The binder covers a surface of the Antitoxin SocA-like Panacea domain-containing protein from Campylobacterales where helices, strands and loops present aromatic side chains alongside charged ones. The binder itself is a helical minibinder of 88 residues. All structures and effects on binding described here are computed, not measured.

Target sequence: MKASDVAKYILKNSSKRLSNLELQKTLYFAEVDFIKEHKKSLIDDNFEAWQFGPVVRDVYMEYRDYGANSIDVPDNQEKLDLSDAEKETIAKTIKQCNNKSYWDLVGETHREGGAWDKTYQKGQKKIIDKELIRKEAK

Starting binder sequence: SADEEYEKLLAEIMSLLAEKEPNDEEIDRLFSKMLEIAIENDDQQAAVYIGNIAMSDGLFAEFYKKFPPSLKKNPEMQKVFERAARQQ

Predicted complex (target, then binder):
């Protein structure tokens, strides 16, 4: 799926309004959780290793104007074509992320030896190799 | 609140990071401001996570000298400092 479509689904189905930063964390853990459960990628777009964790650049830029503010819930008229497996995993990920502090989520993405940790270099915003994400999802 | 200040500073840093040529000096300044807030409030959890981020950016060692005794005694903070010393 496109990350933009997964992001819209997350925003429509979250019990609380999310900031762009919270959305990026939820996107990443949805990818990790889907790989863990289904052994294949959920999100087609690449994640980049930014200072505060993995980011999908196009999704960040789409919601950049919100700054630190919560993103408005997308119009309910838009139809998103997700499988039952995709919906189930994303719903679980949303709930788990909403029950943790932002700093806990940052710590989890920054863990020693994880995909972000092996990729991050200051100022580089390097693409995180999907194989590294798959290894983290084990 | 301190949480609102962190989120605002994080959003500013992320906005700068999104630019093709990020202003590293301004990013470092904003990051240092986040750490100062954590120190002022003796916020153990925030200081540990901010410290982990600072480790790879070379800022942590300088700011660690400014930590109050309660933060320096935190076992998780000591692990962060030990990792920074090993990574060089």
């Amino acid at each position: 799926m496109k990350a933009s479509d997964v992001a819209k689904y997350i925003l429509k189905n979250s019990s609380k309004r999310l900031s762009n930063l919270e959305l990026q964390k939820t996107l990443y853990f949805a990818e990790v959780d889907f790989i863990k459960e289904h052994k294949k990628s959920l999100i087609d777009d690449n994640f980049e290793a930014w200072q505060f964790g993995p980011v999908v650049r196009d999704v960040y830029m789409e919601y950049r104007d919100y700054g630190a503010n919560s993103i408005d819930v997308p119009d309910n008229q838009e139809k998103l074509d997700l499988s039952d497996a995709e919906k189930e995993t994303i719903a679980k990920t949303i709930k788990q992320c909403n029950n943790k502090s932002y700093w806990d989520l940052v710590g989890e993405t920054h863990r020693e030896g994880g995909a972000w940790d092996k990729t991050y270099q200051k100022g580089q915003k390097k693409i995180i190799d999907k194989e590294l994400i798959r290894k983290e999802a084990k | 609140s301190a949480d609102e200040e962190y989120e605002k500073l994080l959003a500013e840093i992320m906005s700068l990071l999104a630019e093709k040529e990020p202003n590293d000096e301004e990013i470092d300044r904003l990051f240092s401001k986040m750490l100062e807030i954590a120190i002022e409030n003796d916020d153990q959890q925030a200081a540990v996570y901010i410290g982990n981020i600072a480790m790879s950016d070379g800022l942590f060692a300088e700011f660690y000298k400014k930590f109050p005794p309660s933060l320096k005694k935190n076992p998780e903070m000591q692990k962060v400092f030990e990792r920074a010393a090993r990574q060089q």

At the start, binder helix 1 lies across target Leu21, Trp50, Phe52 and Tyr60. Helices 2 and 3 also meet target Phe52, along with Trp103 and Lys122. Each trial introduces mutations into the best design so far, initially the starting binder, and is ranked against it.

In trial 1, Y49W and D57L leave the binder's predicted hold on the target much looser. Binder Tyr49 originally rests on target Trp103 and Gly107, while binder Asp57 hydrogen-bonds to target Gln51 and Tyr120. A leucine side chain cannot make those bonds, and tryptophan needs more room than tyrosine. Either could matter, but the variant cannot be placed reliably on the target.

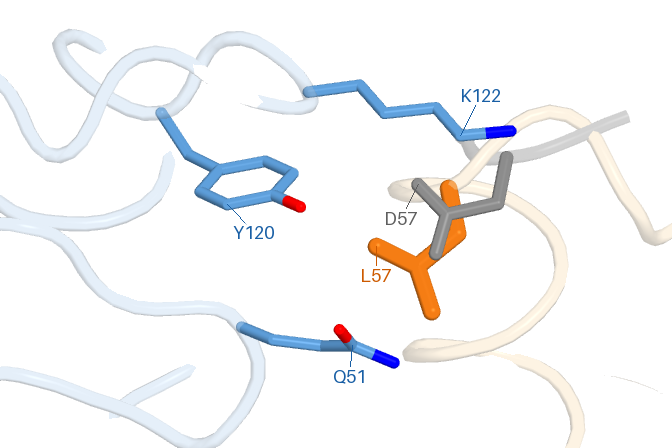
Binder mutation D57L beside target Gln51, Tyr120 and Lys122, with the old side chain in gray, the new one in orange and target residues in blue. Only one of the repeated predictions is pictured each time, with dashes for its possible hydrogen bonds; the text goes by what most predictions agree on, which may be fewer bonds.

Following I27V, F31Y and I53M in trial 2, the complex shows impaired binding in the prediction. Binder Phe31 and Ile53 both contact target Phe52 beforehand, whereas binder Ile27 only grazes target Gln51. An added hydroxyl or a more flexible side chain may disturb the packing around Phe52, though the new contacts are too uncertain to tell.

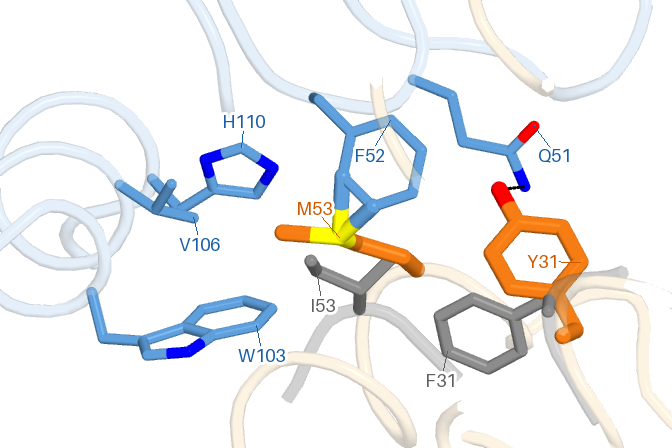
Binder mutations I53M and F31Y near target Gln51, Phe52 and Trp103.

Trial 3 makes three changes to the binder: M14R, L17R and I27V. The predicted outcome for binding is a steep decline. Binder Met14 starts among target Leu21, Trp50, Phe52 and Tyr60, and binder Leu17 also leans on Trp50. No dependable bound arrangement emerges, plausibly because two long, charged side chains are costly to bury against this hydrophobic patch.

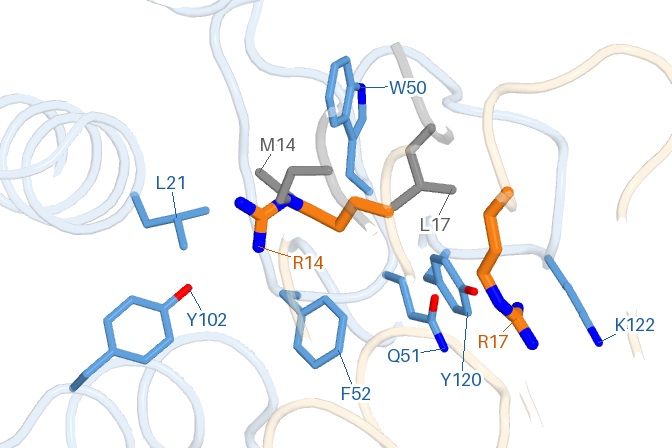
Binder mutations M14R and L17R, overlaid on the earlier design's pose, near target Leu21, Trp50 and Phe52.

Under I13V, S15T and Y49E in trial 4, the computed affinity moves sharply downward. In the starting binder, Ile13 touches target Phe52 and Ser15 hydrogen-bonds to target Arg64. Valine shortens the first side chain and threonine branches the second, while Y49E swaps the ring against target Trp103 for an acid, possibly near target Asp104. Any of these might contribute, as the variant's placement is unresolved.

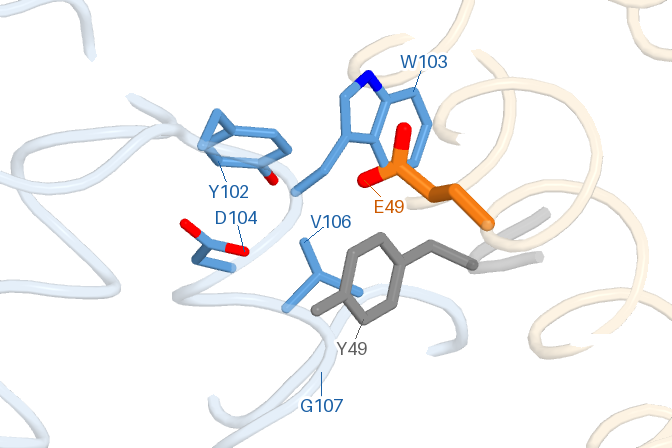
Binder mutation Y49E, overlaid on the earlier design's pose, near target Trp103, Asp104 and Gly107.

In trial 5, E7M, L10M and L17E leave the modelled hold much tighter. Binder Glu7 sits close to the like charge of target Glu22, and methionine removes that pairing while packing against target Leu21 and Tyr102. Binder Met10 keeps the contacts with target Phe52 and Tyr102 and exchanges Leu21 for Trp103. Binder Glu17 retains the contact with target Trp50 and the backbone hydrogen bond to target Lys125, and now also lies against target Gln51 and bonds to its backbone.

Relieved repulsion and the new bond are plausible reasons, although their shares cannot be separated. Binder Glu19 loses its backbone bond to target Lys125 in this model. All three mutations are carried forward.

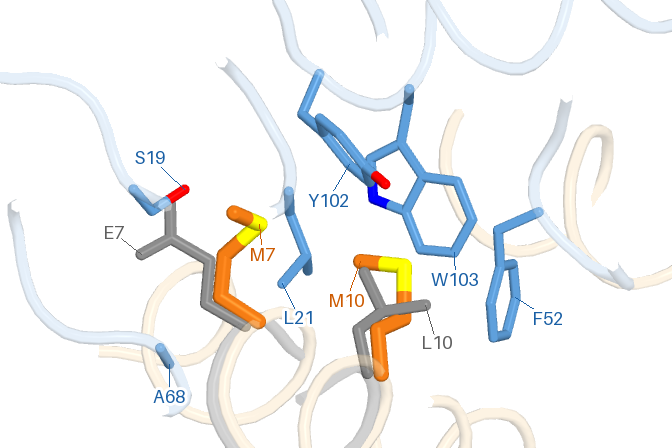
Binder mutations L10M and E7M among target Leu21, Phe52, Tyr102 and Trp103.

Following D24F and S56I in trial 6, the complex is predicted to show improved binding. Binder Asp24 has no lasting partner, whereas Phe24 lies against target Lys122 and Gly123. At binder position 56, serine touches only target Tyr120, and isoleucine reaches Trp116 as well. The added nonpolar contact probably explains the gain, and this variant becomes the best design so far.

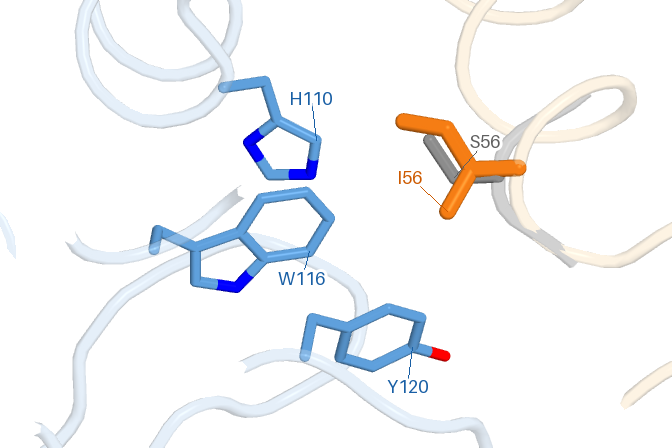
Binder mutation S56I near target His110, Trp116 and Tyr120.

Trial 7 introduces A11V, E19D and R83F. The computed outcome for binding is a decline. Binder Val11 keeps the contacts with target Gly67 and Ala68, and binder residue 19 makes a backbone bond to target Lys125 on both sides of this comparison. Binder Arg83, however, forms salt bridges with target Glu112 and Asp117, and phenylalanine finds no stable contact in their place. Binder Arg86 also loses its bridge to Glu112, so lost charge pairing is a likely cause.

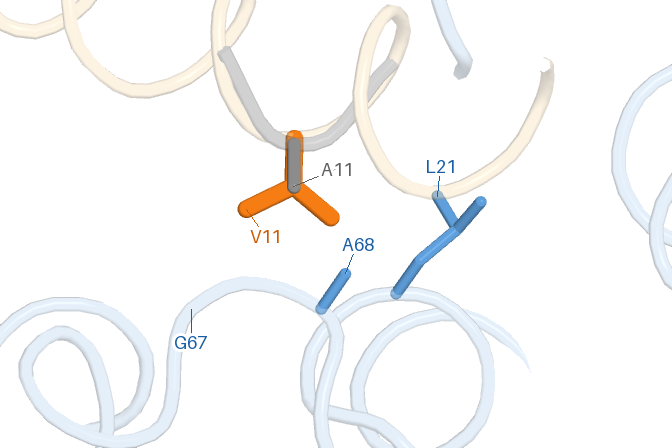
Binder mutation A11V beside target Leu21, Gly67 and Ala68.

Under M10L, E17L and K20E in trial 8, the predicted affinity moves downward. Binder Leu10 touches the same aromatic residues as methionine, and binder position 20 has no steady partner in either form. Binder Leu17 stays on target Trp50 but gives up the packing and hydrogen bond with target Gln51. This is the clearest loss and suggests a role for the glutamate, without isolating it.

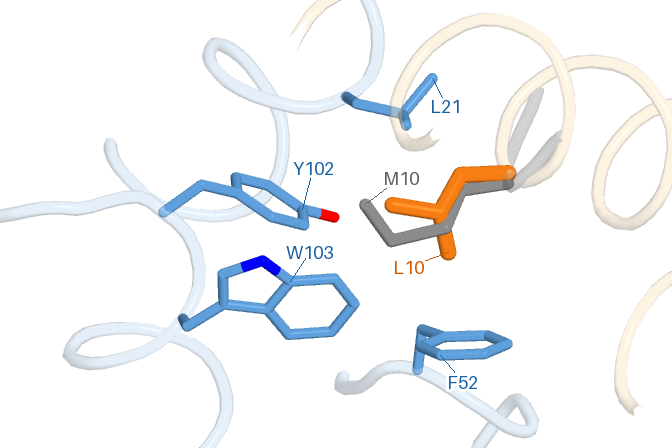
Binder mutation M10L among target Leu21, Phe52, Tyr102 and Trp103.

In trial 9, M14I and A46K leave the predicted hold about as it was. Binder Ile14 preserves the contacts with target Leu21, Trp50 and Tyr60 and adds Phe52. Binder Lys46 rests on target Trp103 as alanine does, presumably through its hydrocarbon portion. The packing seems broadly equivalent, and neither mutation is kept.

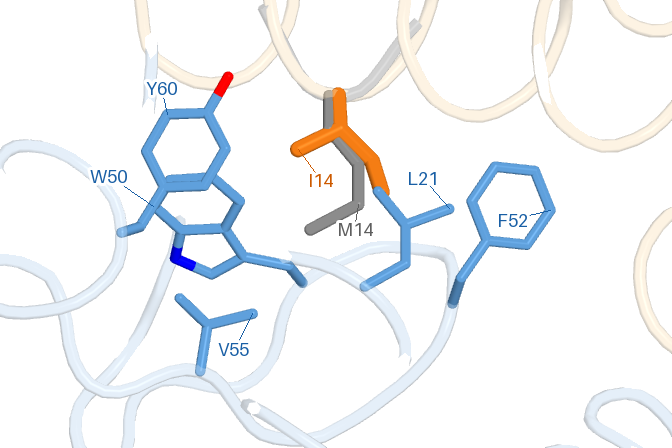
Binder mutation M14I among target Leu21, Trp50, Phe52 and Tyr60.

Following F24E and Y49I in trial 10, the modelled complex shows essentially unchanged binding. Binder Glu24 only brushes target Lys122 and Gly123, where phenylalanine packs. Binder Ile49 keeps target Trp103 and Gly107 and gains Val106, but lacks the hydrogen bond that tyrosine makes to target Asp104. The effects may cancel or may each be small, and the trial 6 design stays in place.

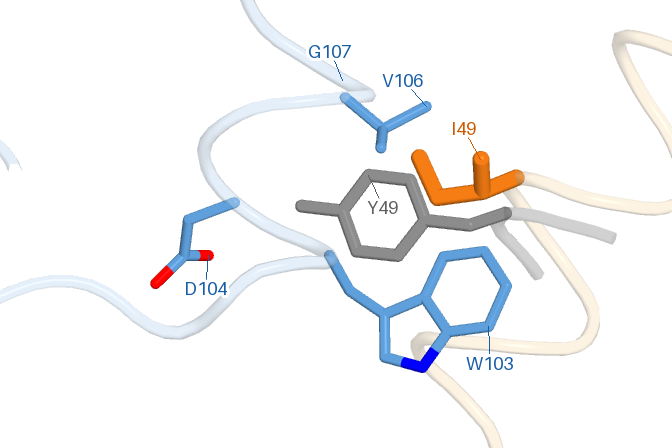
Binder mutation Y49I near target Trp103, Asp104, Val106 and Gly107.

Trial 11 makes two changes to the binder: Y49I and I56H. The predicted outcome for binding is an improvement. Binder Ile49 again trades the bond to target Asp104 for contact with Val106. Binder His56 remains against target Trp116 and Tyr120 and adds a hydrogen bond to Asp117. A ring with polar nitrogens appears well suited to this partly aromatic, partly acidic site, although histidine is not tested alone. Both mutations are carried forward.

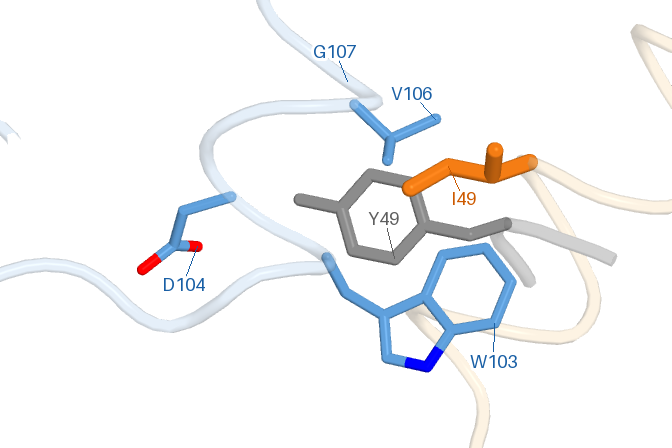
Binder mutation Y49I beside target Trp103, Asp104, Val106 and Gly107.

Under E17R and A46S in trial 12, the expected affinity falls steeply. Binder Arg17 hydrogen-bonds to target Gln51 and Tyr120, but loses the glutamate's contact with target Trp50 and its bond to the Gln51 backbone. Binder Ser46 scarcely reaches target Trp103, and the binder's Ser15 and Glu19 lose a hydrogen bond and a salt bridge to target Arg64. The new bonds apparently do not repay these losses.

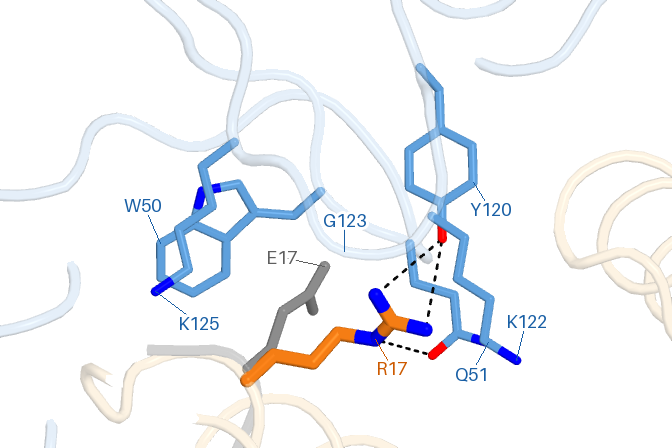
Binder mutation E17R near target Trp50, Gln51, Tyr120 and Lys125.

In trial 13, E17K and D28S leave the computed hold far looser. Binder Lys17 keeps the glutamate's packing partners but bonds to the backbone of target Gln124 instead of Gln51. Serine at binder position 28 removes the salt bridge to target Lys122, which also slips away from binder Phe24. Both mutations make the binder less negative beside target Lys122 and Lys125, a probable electrostatic penalty.

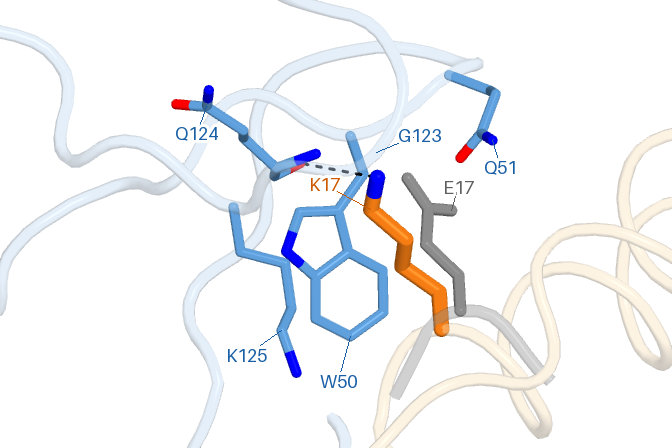
Binder mutation E17K near target Trp50, Gln51, Gln124 and Lys125.

Following M14I, A46D and H56N in trial 14, the complex is predicted to show severely impaired binding. Binder Ile14 makes the same contacts as in trial 9, which directs suspicion toward the other mutations. Binder Asp46 sets a carboxylate against target Trp103, where shedding water is likely to be costly. Binder Asn56 still touches target Trp116 and Tyr120 but lacks the bond to Asp117.

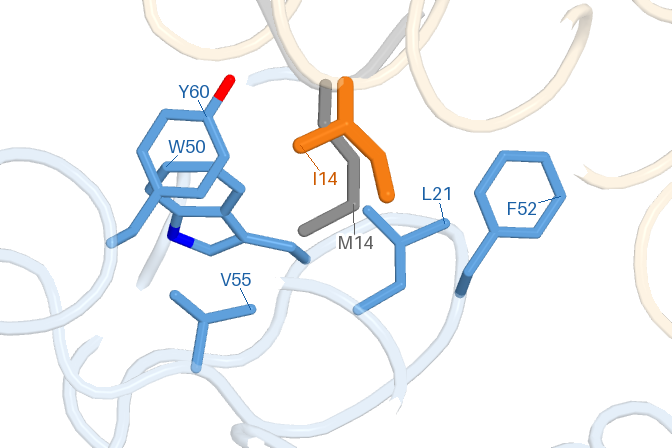
Binder mutation M14I beside target Leu21, Trp50, Phe52, Val55 and Tyr60.

Trial 15 introduces S15K, E19D and M34I. The predicted outcome for binding is no appreciable change. Binder positions 15 and 19 lose their hydrogen bonds and salt bridge with target Arg64, while Asp19 gains a backbone bond to target Lys125. Binder Ile34 covers target Phe52 and Trp103 as methionine does. Either the Arg64 contacts contribute little or extra packing by binder Met7 and Met10 compensates. The mutations are not retained.

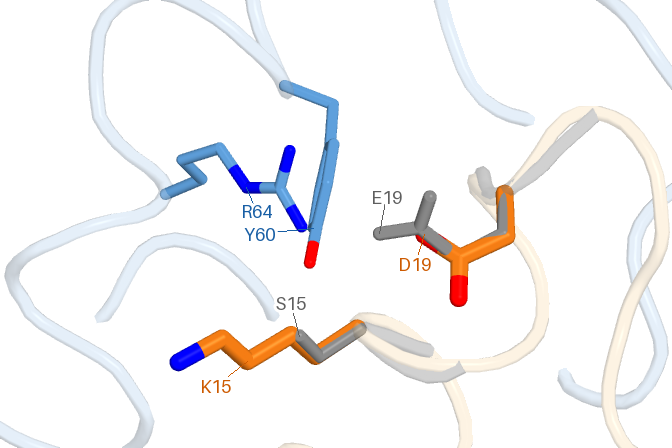
Binder mutations S15K and E19D near target Tyr60 and Arg64.

Under Y6L and M14A in trial 16, the modelled affinity hardly moves. Binder Leu6 takes over the tyrosine's contact with target Trp103. Binder Ala14 still touches target Tyr60 but no longer reaches Leu21 or Trp50. The contacts do not explain why this lost packing is tolerated, and the best design so far is unchanged.

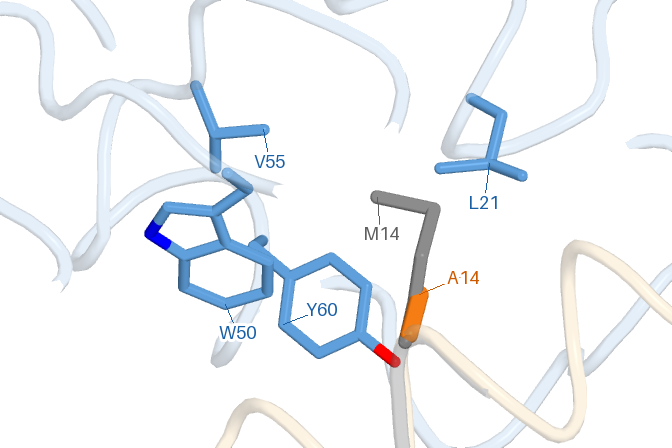
Binder mutation M14A near target Leu21, Trp50, Val55 and Tyr60.

In trial 17, N52D and I53M leave the predicted hold looser. Binder residue 52 makes only glancing contact in either form. Binder Met53 keeps target Gln51 and Phe52 but loses His110, and binder Phe31 comes away from target Phe52. Since I53M also appears in trial 2, the branched isoleucine may fit better here, though an effect of the added charge cannot be excluded.

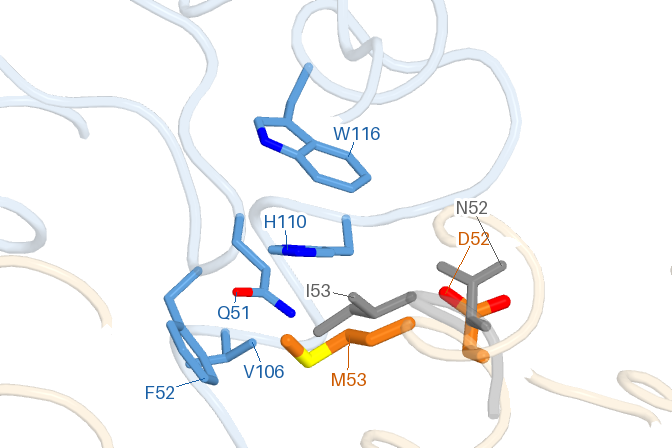
Binder mutations I53M and N52D near target Gln51, Phe52, His110 and Trp116.

Following M7K and F24E in trial 18, the complex shows about the same computed binding. Binder Lys7 keeps target Tyr102 but loses Leu21, and binder Glu24 again only skims target Lys122 and Gly123. New contacts from binder Asp3 and Tyr6 to target Tyr102 may offset these losses. Lysine, like methionine, also avoids placing a negative charge near target Glu22. Neither mutation is adopted.

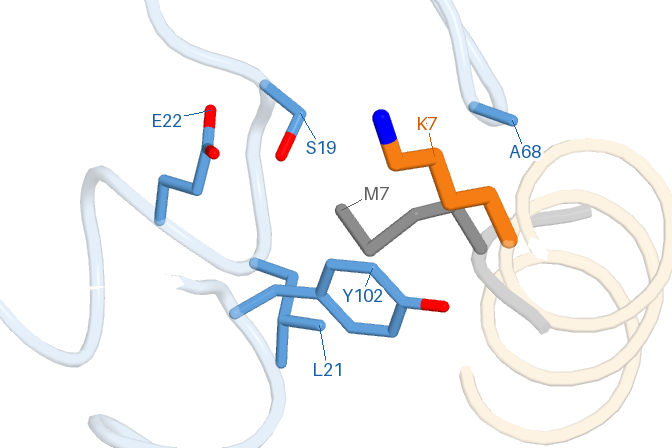
Binder mutation M7K near target Leu21, Glu22 and Tyr102.

The best design overall is that of trial 11, which carries E7M, L10M, L17E, D24F, Y49I and S56H relative to the start and ranks far above it in predicted binding.

Final binder sequence: SADEEYMKLMAEIMSLEAEKEPNFEEIDRLFSKMLEIAIENDDQQAAVIIGNIAMHDGLFAEFYKKFPPSLKKNPEMQKVFERAARQQ

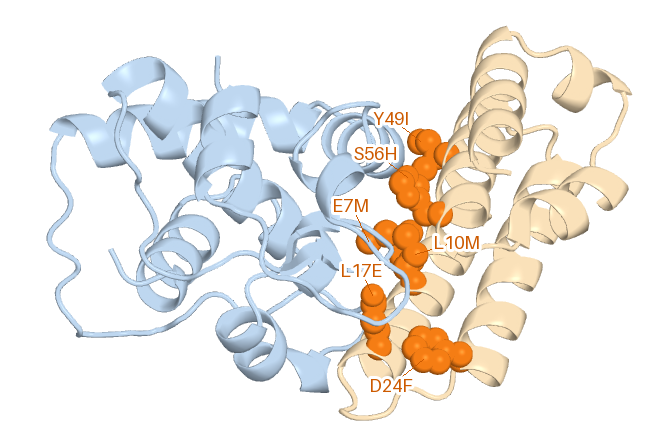
The whole final complex, with the target in pale blue, the binder in pale orange and side chains that differ from the start as orange spheres.

Against this target, the predictions favor nonpolar cover over the aromatic surface. The binder's Met10, Ile13, Phe31, Met34 and Ile53 surround target Phe52, and its Tyr6, Met34, Ala46, Ile49 and Ile50 cover target Trp103. Around this core they favor matched polar groups on the binder: glutamate at 17 for the backbone of target Gln51, aspartate at 28 for target Lys122, histidine at 56 for target Trp116, Asp117 and Tyr120, aspartate at 57 for target Gln51 and Tyr120, and arginine at 83 for target Glu112 and Asp117. Binder position 7 suits a long side chain without negative charge, while positions 6, 14, 15, 19, 24 and 34 accept some variation.

The predictions disfavor binders with a positive charge at 17, an acid at 46 or 49 against target Trp103, methionine at 53, or a nonpolar replacement at 57 or 83. Because every trial combines mutations, each of these preferences is an inference from the series as a whole.